# Mutating a minibinder against a bacterial cyclophilin-like domain

Our target is a bacterial cyclophilin-like domain-containing protein: MYRRAFLCLTLLAFGWAGPMQAEPSAAKDTTAMTKIRVILPDATLTATLDNSAAGRSFAALLPMDLTLNDYHGIEKISDLPGKLDTTGAPRAYKPETGDITLYAPWGNLAIFIKPFSSAAGLVRLGTFDGAIAPLQKSGALSARFELAE

Our starting design is a helical minibinder of 75 residues: NGEFEAMLAELQKYLDQQKAAKTADVVYEKQEQFMSVSGQFHKKLKAAGGDKDYDDRHFDIIAAFNAFMEEHDSQ

A model of the two together, with the target as the first chain:
């Protein structure tokens, strides 16, 4: 009647004691937090990318040249040449001045030059290291994004 | 231009339905619908030359949408 009897023998051996590279510090290799340069016609700025799937996938697009366009005096925006990985991103984000973000519904880069309300689908990629006055000029800006060092 | 008017009306409808919602599930359902149509509006408007009036009206309704969501999520 029964064609097969299956006997499952479970061995609970602990202890793949793989190398104790207890250096978990992949996050601590945030000395490895990615620094970038953003080269404008009249200035070079630096920014630090988040150690997230989105930040890493943004870094993988570099170097790139973008035209940053005004969007309602709140943001500078540009299309991106590739898709970002937003795995693990919060549902919404409240942007601060100097934030570098992806707006997922449009698939574009949005750099905030003023604070704004929390927006669903907004994913922070990183932030500028200091003052961003050169970005606050009206009009389109040519910008080169590249890894620093 | 009738297509852009229809999409703006659709965005307003989703915002109104979201504000009238009795449950968080409906609020987030309308958020998804709003974001999808807003993305389509943006792409179509850009391809059509970026008419300033439609761009401004789109921005205003997005701002209203974000303000509602920020208030809702803080409760």
């Amino acid at each position: 009647m029964y064609r097969r009897a299956f006997l499952c023998l479970t061995l609970l051996a602990f202890g793949w004691a793989g190398p104790m590279q207890a250096e978990p510090s992949a996050a601590k290799d945030t000395t490895a937090m990615t620094k970038i340069r953003v080269i404008l016609p009249d200035a070079t700025l630096t920014a630090t990318l988040d150690n997230s799937a989105a930040g890493r996938s943004f870094a993988a697009l570099l170097p790139m040249d973008l035209t940053l366009n005004d969007y309602h005096g709140i943001e500078k925006i540009s299309d991106l040449p590739g898709k970002l990985d937003t795995t693990g991103a919060p549902r919404a984000y409240k942007p601060e001045t100097g934030d570098i973000t992806l707006y997922a519904p449009w698939g574009n880069l949005a750099i905030f030059i003023k604070p704004f309300s929390s927006a669903a689908g907004l994913v922070r990629l990183g932030t500028f290291d200091g003052a961003i006055a050169p970005l606050q000029k009206s009009g389109a800006l040519s910008a080169r994004f590249e890894l620093a060092e | 231009n009738g297509e852009f008017e229809a999409m703006l009306a659709e965005l307003q409808k989703y915002l109104d339905q979201q504000k009238a919602a009795k449950t968080a599930d409906v609020v987030y359902e309308k958020q998804e619908q709003f974001m999808s149509v807003s993305g389509q509006f943006h792409k179509k408007l850009k391809a059509a030359g970026g008419d300033k009036d439609y761009d401004d009206r789109h921005f205003d309704i997005i701002a209203a949408f974000n303000a509602f969501m920020e208030e809702h999520d803080s409760q």

The site on the target combines strand residues, including Tyr71 and Ile74, with loops carrying His72, Asp79, Arg91, Pro105, Trp106 and the stretch from Phe116 to Gly121. The binder meets it with its second and third helices.

Every structure and binding outcome here comes from a computer prediction, not an experiment. We compare each variant with the template, the best design so far, beginning with the starting design.

## Asp56 to Thr

Changing Asp56 to Thr leaves predicted binding unchanged. Either side chain, on helix 3, only grazes target His72, so the charge seems to matter little here. Binder Gln31 gains a hydrogen bond to target Arg91, without evident benefit. We keep the template.

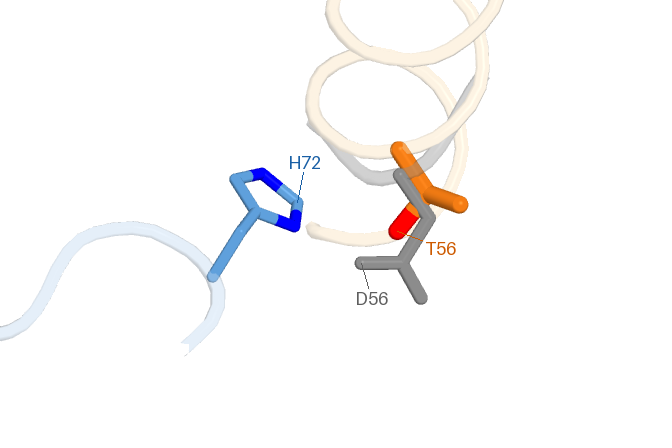
Asp56 to Thr beside target His72, with the old side chain gray, the new one orange and target residues blue. In every panel, a dashed line is a polar contact in that particular model; only those that persist from model to model count as bonds in the text.

## Gly39 to Ala and Lys43 to Pro

With Gly39 to Ala and Lys43 to Pro, predicted binding is reduced, and the binder cannot be placed reliably. Both helix 2 positions lightly touch target Trp106 in the template. Proline lacks the backbone NH that a helix needs, making it a suspect, though this pair alone cannot settle that.

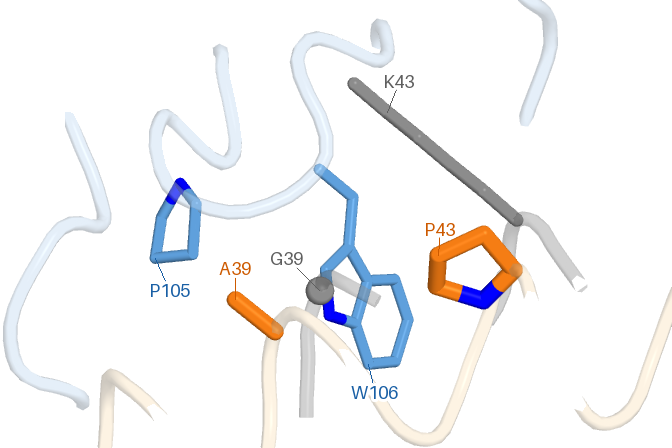
Gly39 to Ala and Lys43 to Pro near target Pro105 and Trp106.

## His42 to Phe and Glu70 to Gln

Pairing His42 to Phe with Glu70 to Gln gives a predicted loss and an uncertain pose. In the template, His42 rests on target Trp106, and Glu70 forms a salt bridge with target Lys94. Phe lacks histidine's polar nitrogens and Gln lacks the charge, so either could be responsible.

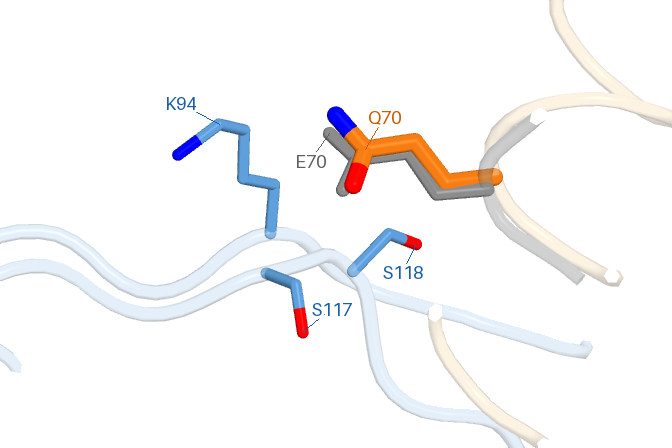
Glu70 to Gln with target Lys94, Ser117 and Ser118.

## Gly39 to Ala

Gly39 to Ala, alone, brings a large predicted gain and becomes the template. Both residues just brush target Pro105 and Trp106, so new contacts do not explain it. Alanine favors a helix more than glycine does, and may steady helix 2. This also points to proline as the culprit in the earlier pair.

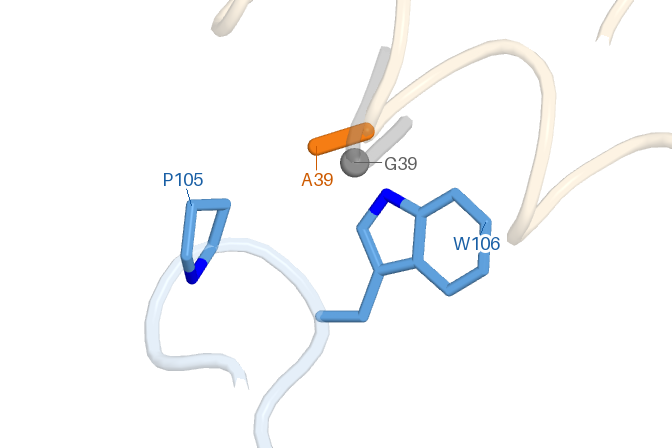
Gly39 to Ala facing target Pro105 and Trp106.

## His42 to Ile

The His42 to Ile variant is expected to be a much weaker binder, with no dependable pose. Histidine lays a flat, polar ring against target Trp106, and a branched aliphatic side chain is probably a poor substitute.

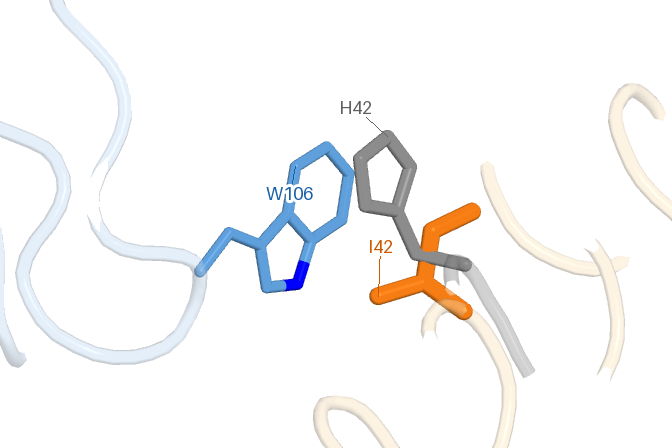
His42 to Ile next to target Trp106.

## Phe59 to Leu

Predicted binding falls sharply when Phe59 becomes Leu, and the binder's placement is uncertain. From helix 3, Phe59 nestles among target Tyr71, His72 and Phe116. Leucine is hydrophobic too, but it probably cannot fill this aromatic patch as a ring does.

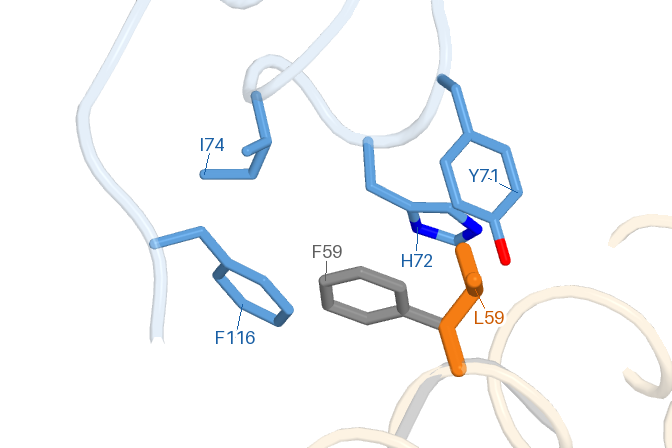
Phe59 to Leu, overlaid on the template's pose, with target Tyr71, His72, Ile74 and Phe116.

## Ala39 to Val

Ala39 to Val is a predicted loss. Valine presses on target Pro105, which alanine only skims, and binder Ala63 and Glu70 pick up contacts too. More contact need not mean a better fit: a side chain branched near the backbone may crowd this spot, and it suits a helix less well.

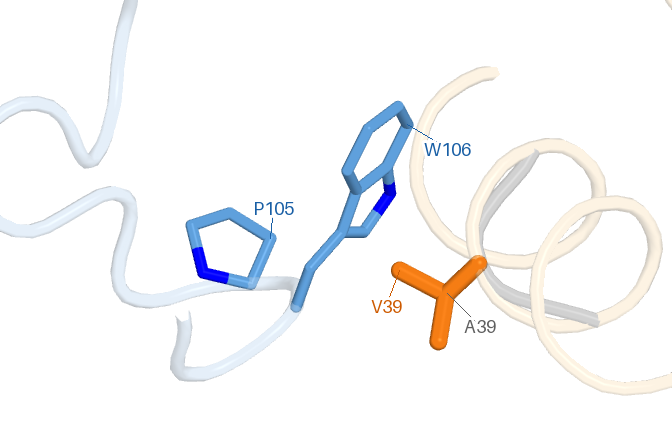
Ala39 to Val by target Pro105 and Trp106, with the old binder overlaid on the new pose.

## Asn66 to Asp

Turning Asn66 into Asp reduces predicted binding. Both sit against target Ala119 from helix 3, so the contacts offer no explanation. One possibility is that a negative charge is unwelcome beside the loop's backbone carbonyls, to which asparagine could donate a hydrogen bond.

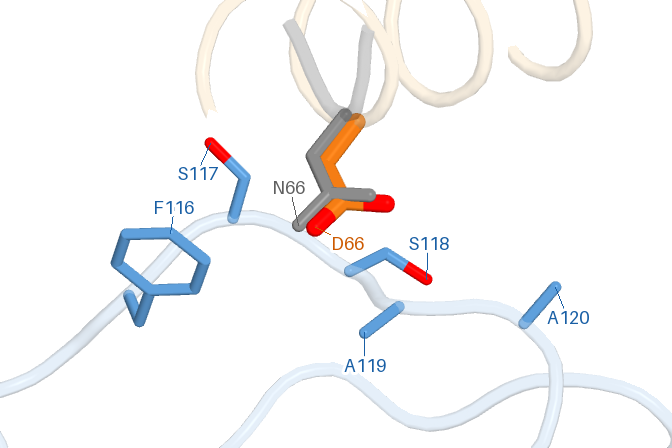
Asn66 to Asp along the target loop from Phe116 to Ala120.

## Phe59 to Trp and Glu70 to Tyr

Together, Phe59 to Trp and Glu70 to Tyr produce a large predicted loss. Trp59 keeps the aromatic partners and adds target Ile74, while Tyr70 gives up the salt bridge to target Lys94 and lies on Ser118. Binder Asp55 and Asn66 gain hydrogen bonds. The larger ring may fit awkwardly, but we cannot separate the two mutations.

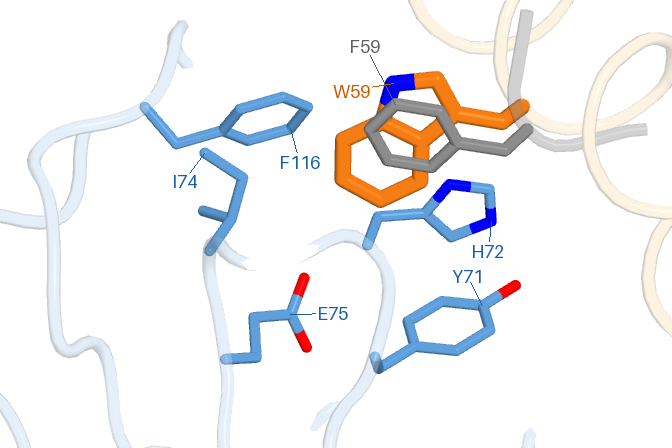
Phe59 to Trp among target Tyr71, His72, Ile74, Glu75 and Phe116.

## Ala67 to Met

Ala67 to Met makes no difference to predicted binding, so the template stays. This helix 3 position has only glancing contact with target Ser117, and the longer side chain finds nothing more to hold.

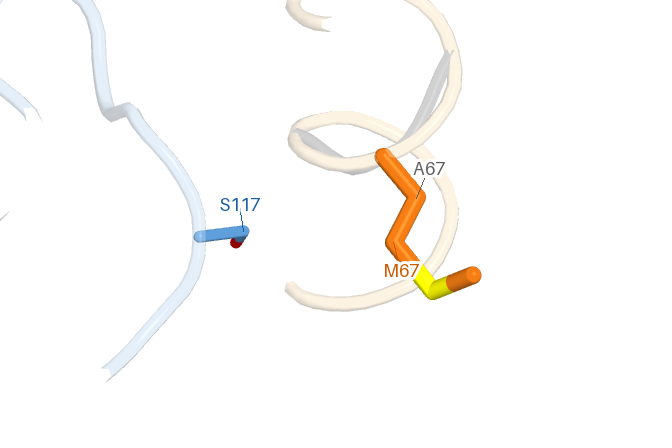
Ala67 to Met near target Ser117, with the old binder overlaid on the new pose.

## Asp56 to Thr and Phe59 to Tyr

Combining Asp56 to Thr with Phe59 to Tyr is expected to give a weaker binder. Tyr59 retains the ring contacts, reaches target Ile74 and hydrogen bonds to target Glu75. Thr56 still only grazes target His72 and was neutral on the starting design, so suspicion falls on tyrosine. Its hydroxyl may cost more to bury than the new bond repays.

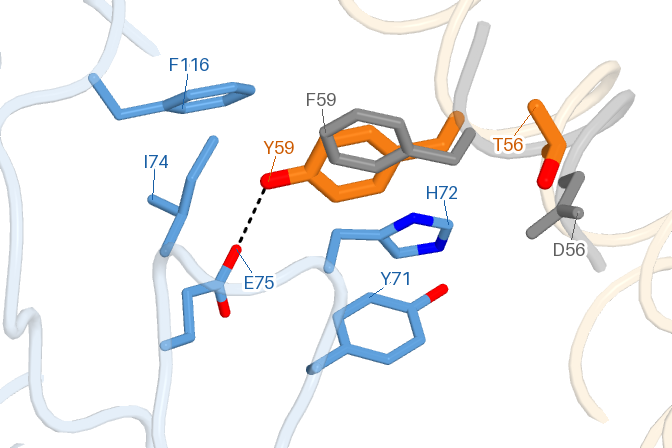
Phe59 to Tyr and Asp56 to Thr with target Tyr71, His72, Ile74, Glu75 and Phe116.

## Ala39 to Ile

With Ala39 to Ile, predicted binding is greatly reduced. Isoleucine leans on target Pro105, and binder Met35 loses its contact with target Ala120. Ile is larger than Val and fares worse, which suggests that bulk here pushes helix 2 out of place.

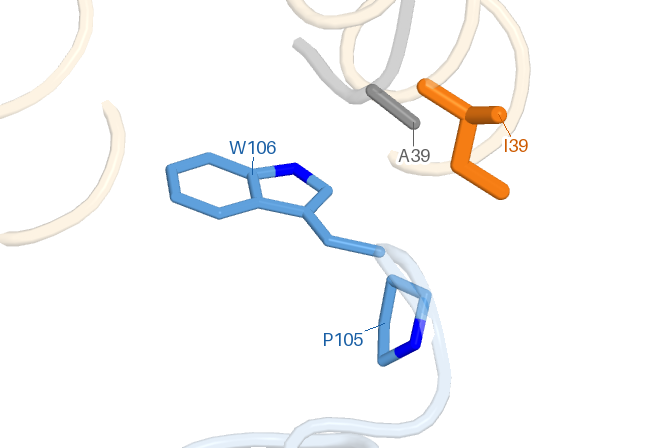
Ala39 to Ile facing target Pro105 and Trp106.

## Met35 to Leu and Asp53 to Glu

Met35 to Leu with Asp53 to Glu improves predicted binding, and both enter the template. On helix 2, Leu35 keeps methionine's contact with target Pro105 but not with Ala120. Position 53 has no lasting target contact either way. Leucine's lower flexibility or glutamate's greater helix preference might help, but the contacts do not explain the result.

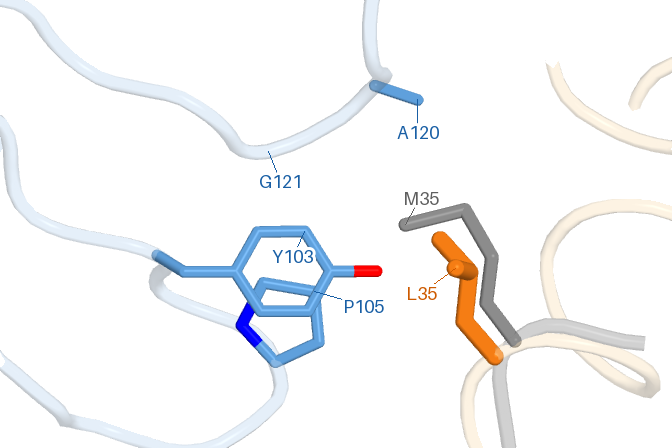
Met35 to Leu with target Tyr103, Pro105, Ala120 and Gly121.

## Tyr28 to Glu and Phe59 to Gln

Tyr28 to Glu plus Phe59 to Gln gives a steep predicted loss, and no pose can be trusted. Two rings go at once: Tyr28 from target Arg91, and Phe59 from the patch around target Tyr71. The leucine result suggests that losing Phe59 could be enough, leaving the part played by Tyr28 open.

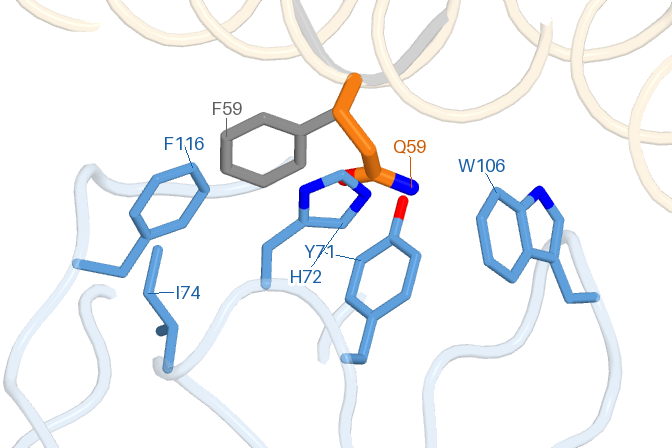
Phe59 to Gln, overlaid on the template's pose, with target Tyr71, His72, Ile74, Trp106 and Phe116.

## Leu35 to Phe and Gln40 to Glu

Leu35 to Phe and Gln40 to Glu yield a predicted gain, and we carry both forward. Phe35 spans target Pro105 and Ala120, while position 40 stays without a stable contact. Binder Ser38 now hydrogen bonds to target Trp106, Phe65 meets target Ala120, and Asn66 bonds to that alanine's backbone. Salt bridges to target Lys94 and Arg91 disappear. The ring plausibly seats the binder better, although it is not tested alone.

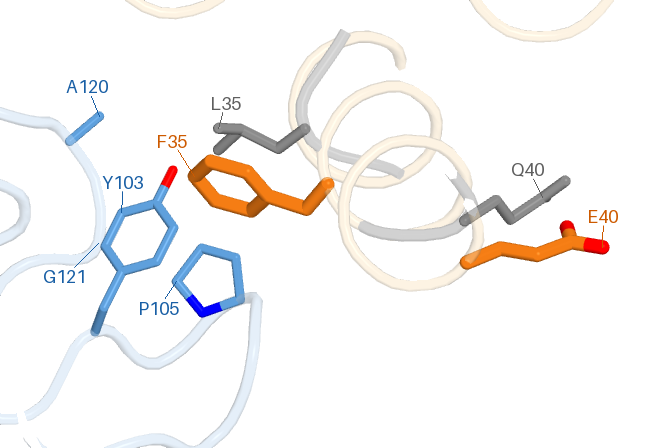
Leu35 to Phe and Gln40 to Glu, with target Tyr103, Pro105, Ala120 and Gly121.

## Lys46 to Glu and Phe65 to Val

Predicted binding drops heavily with Lys46 to Glu and Phe65 to Val. Reversing the charge at 46 removes the salt bridge to target Asp79, and the shorter Val65 no longer reaches target Ala120. Binder Asn66 also loses its backbone hydrogen bond, though Glu70 regains target Lys94. Either mutation could account for the drop.

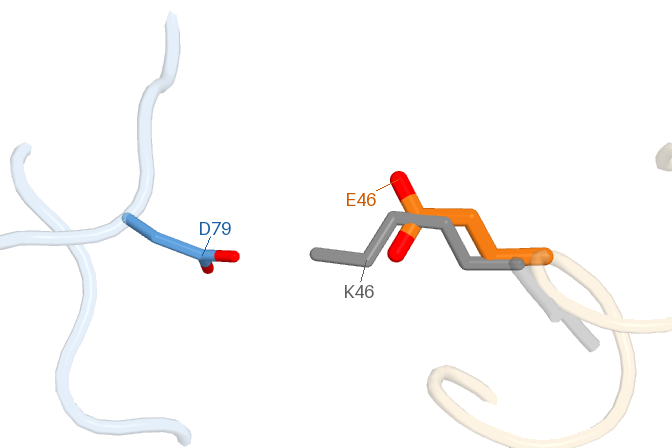
Lys46 to Glu opposite target Asp79.

## Gln31 to Ile and Asn66 to Ser

The variant carrying Gln31 to Ile and Asn66 to Ser is expected to be a far weaker binder. Position 31 remains at the fringe of target Ala120. Ser66 trades target Ala119 and the Ala120 hydrogen bond for Phe116 and Ser117, and binder Phe65 loses Ala120 too. Serine may be too short to hold this loop, but Ile31 could contribute.

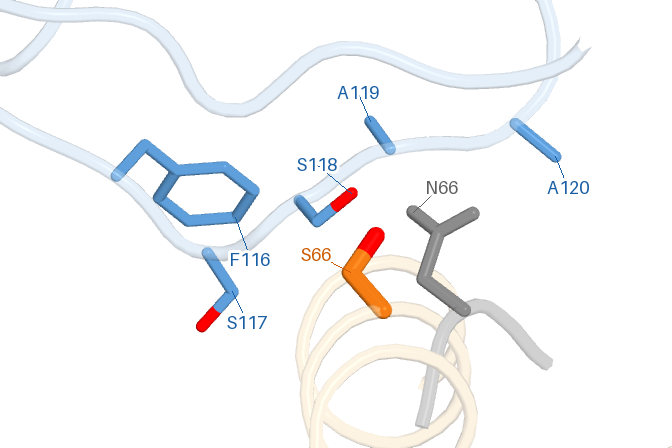
Asn66 to Ser along the target loop from Phe116 to Ala120.

## Phe35 to Met and Ser38 to Leu

Phe35 to Met with Ser38 to Leu causes a large predicted loss and leaves the pose in doubt. The ring over target Pro105 and Ala120 is gone, as is the hydroxyl that bonds to target Trp106. Earlier templates accommodate Met35, so crowding by Leu38 is plausible, though unproven.

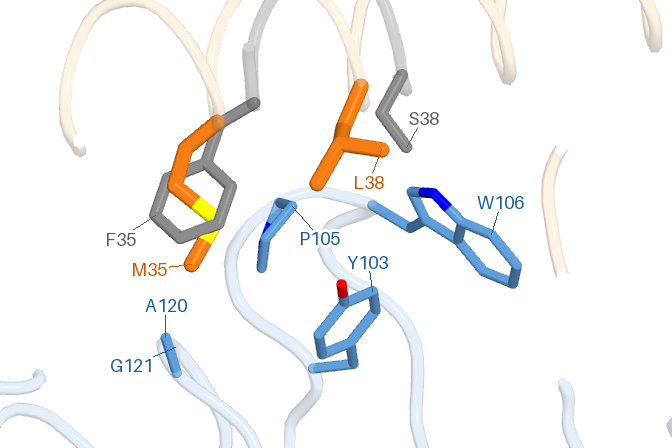
Phe35 to Met and Ser38 to Leu with target Tyr103, Pro105, Trp106, Ala120 and Gly121.

## Glu70 to Arg

After Glu70 to Arg, predicted binding is essentially unchanged, and we keep Glu. Arginine maintains the contact with target Ser118 and adds a hydrogen bond to its backbone. This template already lacks the salt bridge to target Lys94, which may be why either charge is tolerated.

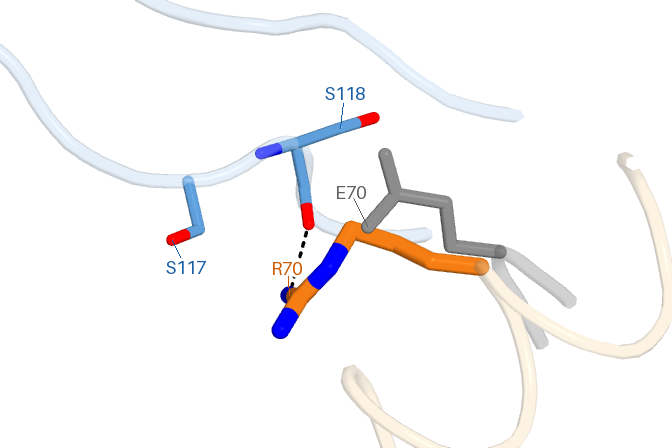
Glu70 to Arg beside target Ser117 and Ser118.

## What this target wants

The best design overall carries Met35 to Phe, Gly39 to Ala, Gln40 to Glu and Asp53 to Glu. Its interface is modelled with confidence, and it is expected to be a much stronger binder than the start.

Here is its sequence: NGEFEAMLAELQKYLDQQKAAKTADVVYEKQEQFFSVSAEFHKKLKAAGGDKEYDDRHFDIIAAFNAFMEEHDSQ

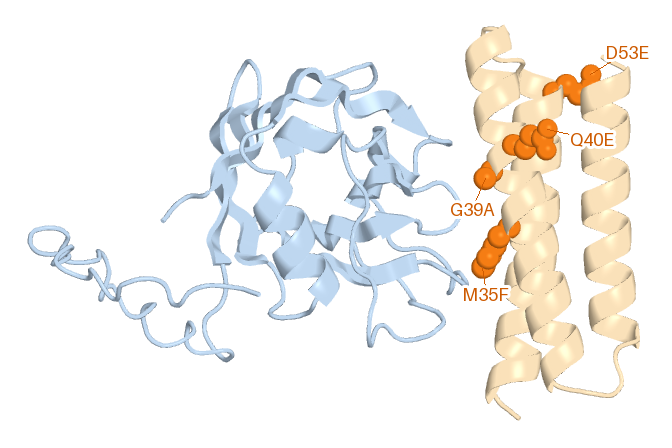
The whole final complex, with the target pale blue, the binder pale orange and the side chains that differ from the start as orange spheres.

The predictions favor Phe at binder position 59, against target Tyr71, His72, Ile74 and Phe116, and His at 42, which joins binder His58 and Ile62 around target Trp106. At 39 they favor alanine, small and suited to a helix, over glycine or branched residues.

With less certainty, because the evidence comes mostly from paired mutations, they favor Phe35 and Phe65 around target Ala120, a neutral Asn66 bonding to its backbone, a small polar Ser38 beside target Trp106, and a positive Lys46 opposite target Asp79. Binder positions 56, 67 and 70 appear more forgiving.

The predictions argue against proline within helix 2, bulk at 39, a negative charge at 66 and each replacement tried for Phe59. Extra contacts alone do not reliably improve predicted binding here; what appears to count is a side chain that fits the space available.